Mutational analysis of a minibinder against a methyltransferase DNA binding domain protein

The target was a methylated-DNA-[protein]-cysteine S-methyltransferase DNA binding domain-containing protein from Planctomycetota.

Target sequence: MSVASTRAQAIAEILWELKKAEKLATLTSIANRAGFAPGTNGRTVATSLKTVRRDWPHLQWWRAVADNGQIDEEQKSYLAEAGFELEPAEDGGAVIESFASQLMLWDEPSDSGD

Starting minibinder: SIAEIAAAFAAGDAESKREFERLKRVARKRPELLKKFEERKRALSGLASAVRSALSDGGKTEKEVKDKYDDWLQAFTIFLLRIKRALAELEQ

Predicted structure:
């Protein structure tokens, strides 16, 4: 199994954890939860999310948010539909209101290790 | 449509059962692994029951049915991913 496939699978499992908790997570925190280096601003997760979205488009990829809390146009509509409150940004995107309170608090070991 | 959801759910539910039975055969000497997957299957079955209830409730809208199906579909996806990974590791 390739490293990219392993990362994408770990991210998919984390997205399911976020869905169950109805929470969001920054790209850096997702990398740390999955046990791989986040890179600058969680870039390793951003890259692997392309694979997750291709292979499992029904998973809620949009729960993985930029480290700074800025939300692009596509992600904005998904978050709004899920009931998250958003504040408009100048670039046409949004910022999540009470961002810190919407983030997942990881208090149990990851279930990805079988 | 609700009919399309019902058909997709039935097919996926059957697939999850087949793959779980295969895992039980391949991993019979791995009781802790089987315990993990039994717990996961029970959780998936709870979500499946919610889908069946929504499908049988004539008062539910297509969106209400789809919301339950989407919850199950996500759990189902992760369940199969974990089973296929475990089978690949056990069977080499």

All structures and binding changes below were predicted by a computational model, not measured.

Round 1. L47->Y and I78->S together sharply reduced predicted binding. In the starting design, L47 of binder helix 2 lay against target W16, and I78 of helix 3 against target A12, E13 and W16. The variant could not be placed reliably. Either a bulkier 47 or a small, polar 78 could have disrupted packing around the tryptophan.

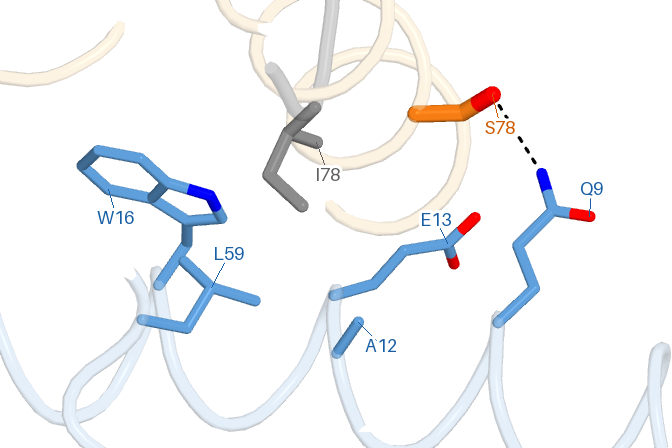
I78->S near target A12, E13 and W16, with the old side chain in gray, the new one in orange and target residues in blue. Dashes in these pictures mark polar contacts in a single prediction; the text follows the consensus of the predictions, so the two can differ.

Round 2. R85->H, in helix 3, scored below the parent. Both side chains only grazed target Q9, so the contacts did not explain the decline. Arginine's reach and positive charge may suit this acidic target better.

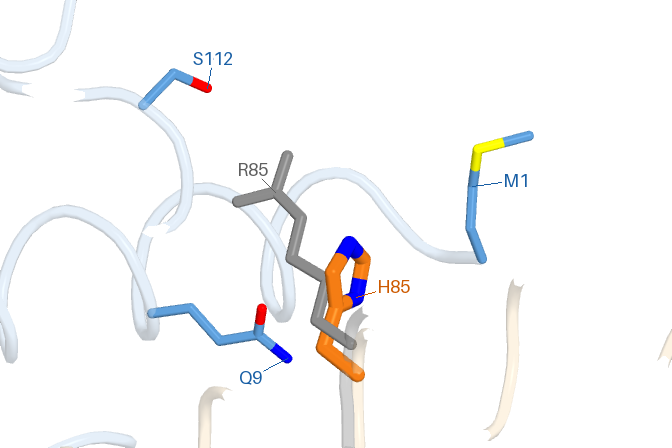
R85->H with target M1, Q9 and S112.

Round 3. L81->I, in helix 3, improved predicted binding and was carried forward. Isoleucine rested against target Q9 and W56, as leucine had, and binder L33 gained a contact with target D114. Branching nearer the backbone may have given a closer fit at the same side-chain volume.

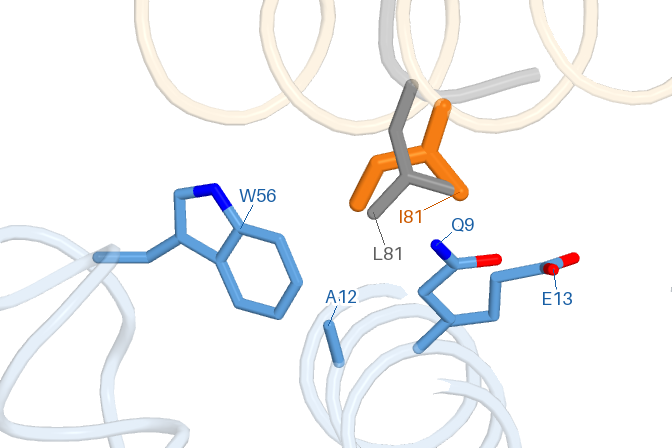
L81->I with target Q9, A12, E13 and W56.

Round 4. R40->K with T77->L was predicted to be strongly deleterious, and no dependable binding mode emerged. In the parent, R40 of helix 2 formed salt bridges with target D111 and D114 and a hydrogen bond to the D111 backbone. T77 of helix 3 sat against target W56, H58 and L59 and hydrogen-bonded to H58, which leucine's side chain cannot do. The two effects could not be separated here.

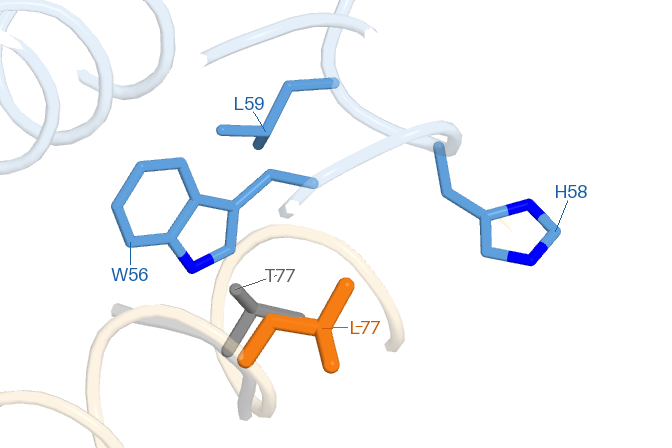
T77->L with target W56, H58 and L59.

Round 5. I81->V scored far below the parent. Valine still met target Q9 and W56, and binder R85 settled against Q9, but binder L33 lost target D114 and R40 lost its bond to the D111 backbone. Being one carbon smaller, valine probably underfilled the site.

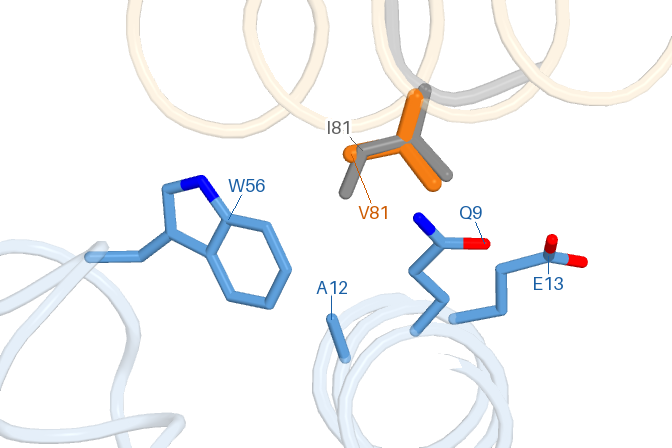
I81->V with target Q9, A12, E13 and W56.

Round 6. R40->K alone diminished predicted binding. Lysine kept the charge but made no lasting contact with target D111 or D114, and binder L33 also left D114. Arginine's longer side chain and branched hydrogen-bond donors probably held the target's acidic tail better. The decline was milder than in round 4, suggesting that T77->L had added to that loss.

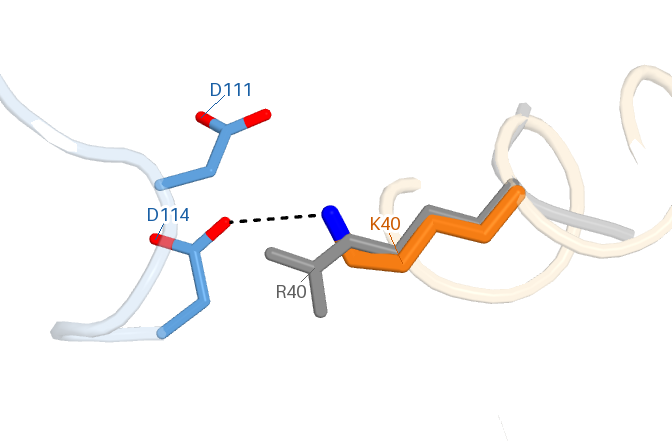
R40->K with target D111 and D114.

Round 7. F37->M combined with I78->K was far inferior by the score, and the model found no convincing arrangement. F37 of helix 2 had touched target D114, while I78 had covered target A12, E13 and W16. Burying a charge there would probably be costly even beside E13, although F37->M may also have contributed.

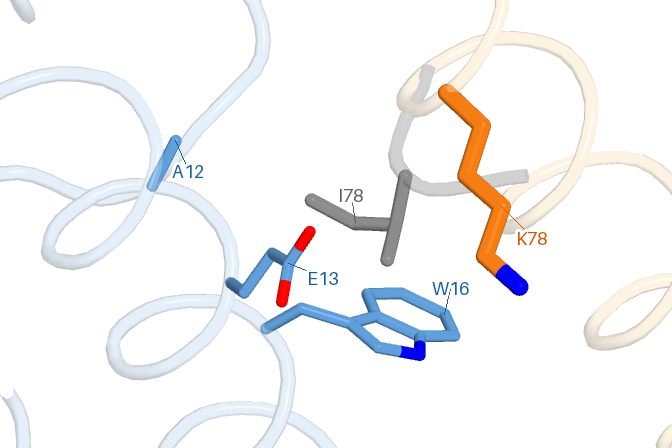
I78->K with target A12, E13 and W16.

Round 8. R82->I, in helix 3, greatly reduced predicted binding. Arginine had lain along target E13 and formed a salt bridge with it, whereas isoleucine hardly reached it. The binder shifted, and its R40 paired with E13 while losing the bond to the target D111 backbone. Binder L33 and K36 both lost target D114. The R82 charge pair therefore appeared to help position the binder.

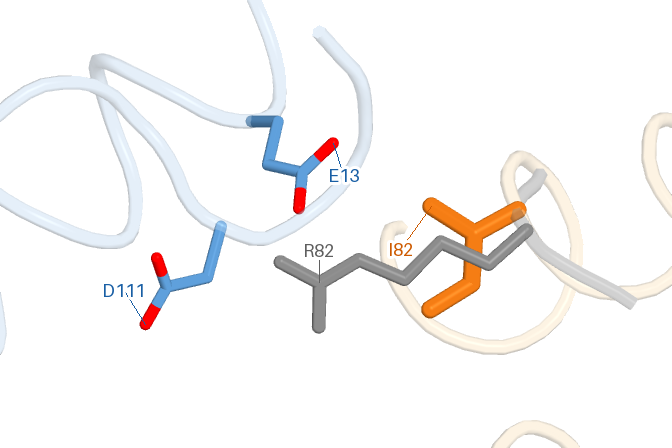
R82->I with target E13 and D111.

Round 9. F37->Y left predicted binding essentially unchanged and was not kept. Tyrosine retained the contact with target D114 and added a hydrogen bond to it, while binder K36 bonded to the backbone of target G113. Such bonds to an exposed chain end may gain little over bonds to water.

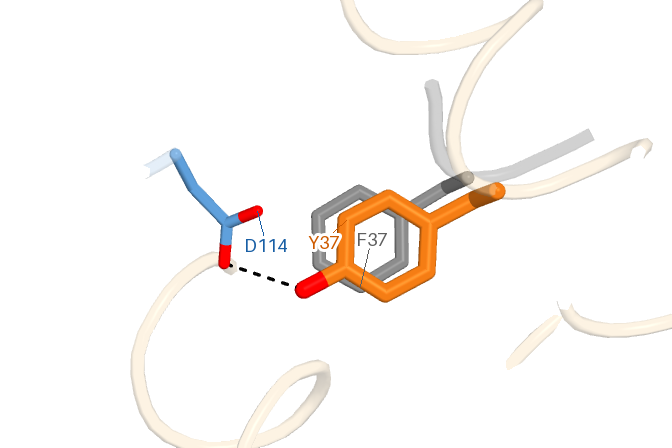
F37->Y with target D114.

Round 10. I78->V was predicted to be neutral, and the parent was retained. Valine no longer reached target A12 but stayed against E13 and W16. The A12 contact thus seemed dispensable when a branched, nonpolar side chain still covered the other two.

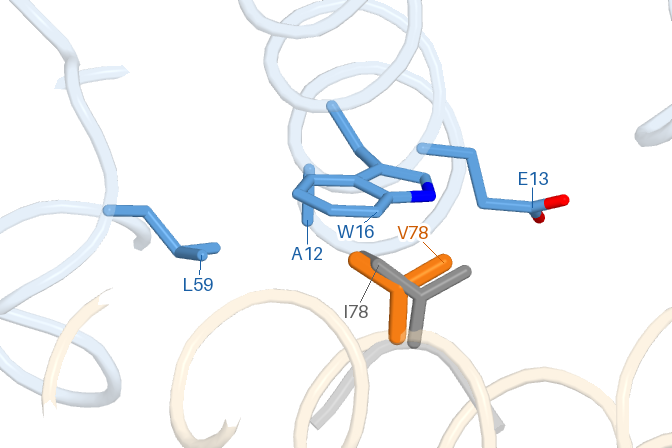
I78->V with target A12, E13, W16 and L59.

Round 11. R85->Q was inferior by the score. In this parent R85 formed a salt bridge with target E13, whereas glutamine only brushed target M1 and Q9. The contacts of binder L33 and K36 with target D114 also disappeared, as did the R40 bond to the D111 backbone. As with histidine, a shorter, largely uncharged side chain seemed a poor substitute for arginine.

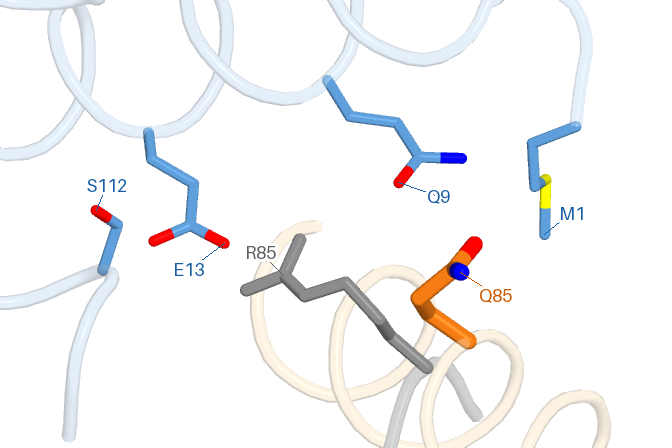
R85->Q with target M1, Q9, E13 and S112.

Round 12. Predicted binding fell steeply with I78->F, and the complex could not be modelled with confidence. The ring was probably too large for the space that isoleucine occupied between target A12, E13 and W16. Given the tolerance of valine, this site appeared to need a compact shape as well as hydrophobicity.

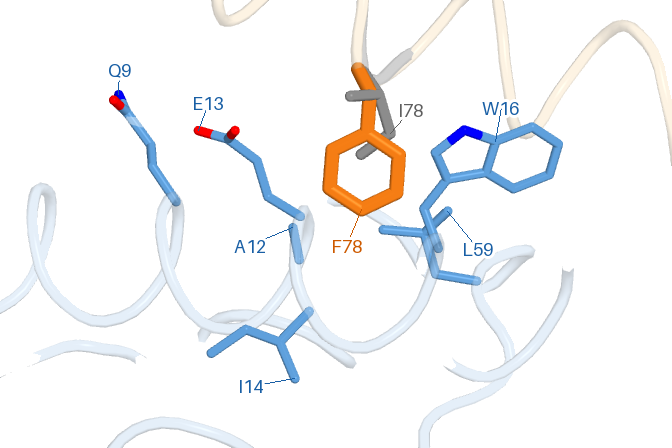
I78->F laid onto the parent's pose, with target Q9, A12, E13, I14, W16 and L59.

Round 13. Q74->A with R82->S, both in helix 3, was predicted to diminish binding severely. Q74 had spanned target W16, K19, L59 and Q60, but alanine reached only W16. Serine replaced the salt bridge to target E13 with a hydrogen bond, and binder R40 lost its bond to the target D111 backbone. Reduced packing and the missing charge were both plausible causes.

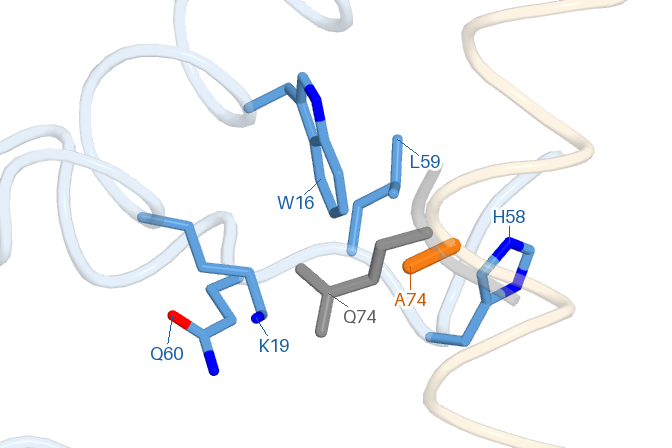
Q74->A with target W16, K19, H58, L59 and Q60.

Round 14. Q74->F with A75->G was predicted to boost binding, and both mutations entered the parent. Phenylalanine kept glutamine's contacts with target W16, K19, L59 and Q60 and extended to L15. A75 had pressed against W16, which glycine scarcely touched. The ring may have covered this largely nonpolar patch better, or removing the methyl group may have made room for the tryptophan.

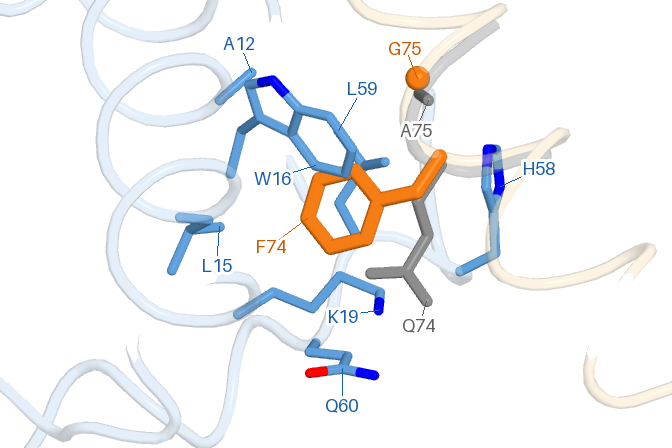
Q74->F and A75->G with target A12, L15, W16, K19, H58, L59 and Q60.

Round 15. R40->M with R85->Q scored below the new parent. Methionine lost R40's hydrogen bond to the target D111 backbone, and binder R82 lost its own bond there. Glutamine gave up R85's hydrogen bond to target Q9 and salt bridge with E13, only skimming M1 and Q9. The result agreed with the earlier single mutations at these arginines, but neither share could be determined.

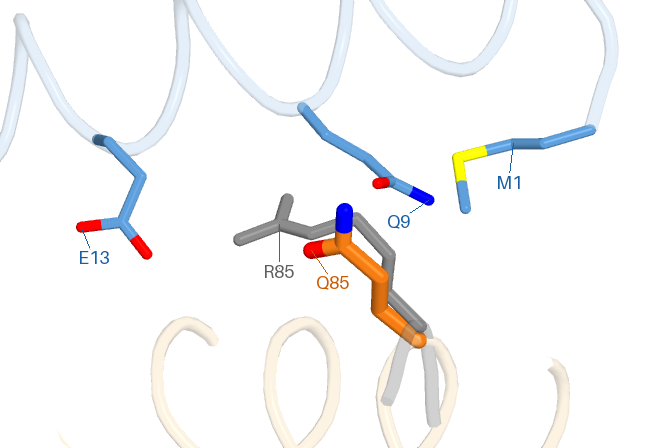
R85->Q with target M1, Q9 and E13.

Round 16. The reversion F74->Q was predicted to be about neutral, and F74 stayed in the parent. Glutamine lost target L15 but still lay across W16, K19, L59 and Q60. Because G75 remained, the gain in round 14 probably owed more to A75->G than to the aromatic ring, perhaps through reduced crowding at W16.

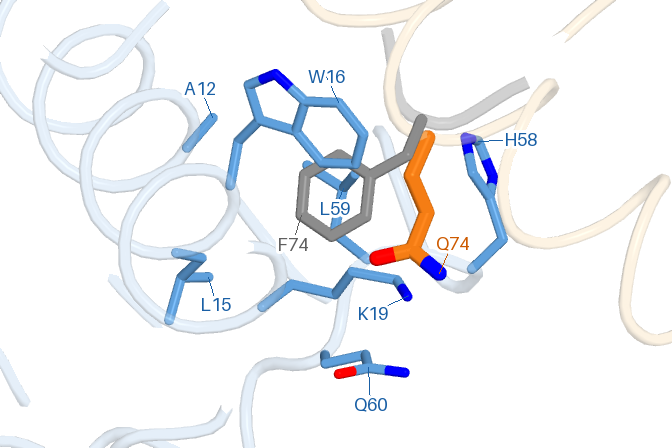
F74->Q with target A12, L15, W16, K19, H58, L59 and Q60.

Round 17. R30->H in a binder loop, with D70->S in helix 3, reduced predicted binding by a wide margin. Neither position held a stable contact with the target before or after. However, binder R82 lost its bond to the target D111 backbone, and R85 its bond to target Q9. An indirect effect on the binder's fold or placement was possible, but the cause remained unclear.

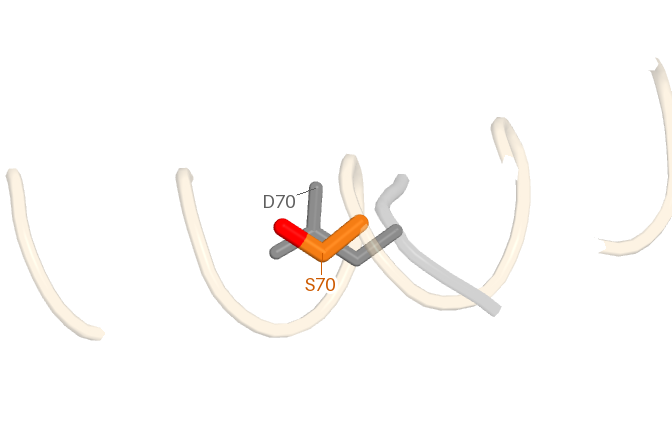
D70->S, with no target residue close enough to be drawn.

The best design was that of round 14, carrying Q74->F, A75->G and L81->I. Its predicted binding was far superior to that of the starting design, and its interface was modelled with confidence.

Final minibinder: SIAEIAAAFAAGDAESKREFERLKRVARKRPELLKKFEERKRALSGLASAVRSALSDGGKTEKEVKDKYDDWLFGFTIFLIRIKRALAELEQ

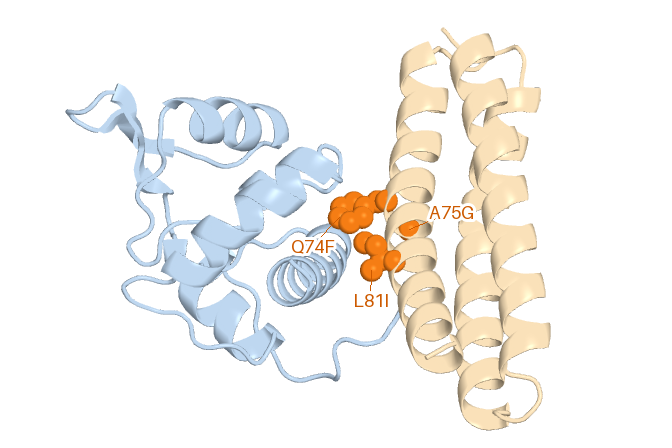
The final complex, with the target in pale blue, the binder in pale orange and side chains that differ from the start as orange spheres.

Overall, the predictions favored an interface carried by binder helix 3, with closely fitted side chains at its center. Position 78 accepted isoleucine or valine against target E13 and W16, and position 81 preferred isoleucine to leucine or valine against target Q9 and W56. Phenylalanine or glutamine served at 74, spanning target W16, K19, L59 and Q60, with glycine apparently preferred at 75. Threonine at 77 supplied a hydrogen bond to target H58, although it was never varied alone. The pairing of binder D71 with target K19 and the packing of binder L73 on target H58 persisted but went untested.

Around this center, the predictions favored arginine at binder positions 82 and 85, facing target E13, and at 40, reaching target D111. They disfavored replacing these arginines, even with lysine at 40, as well as an aromatic ring at 78 or a smaller residue at 81. Polar or charged residues at 78, leucine at 77, alanine at 74 and changes at 30 and 70 also fared badly, though only in paired mutations. Extra hydrogen bonds to the end of the target's tail brought no predicted benefit.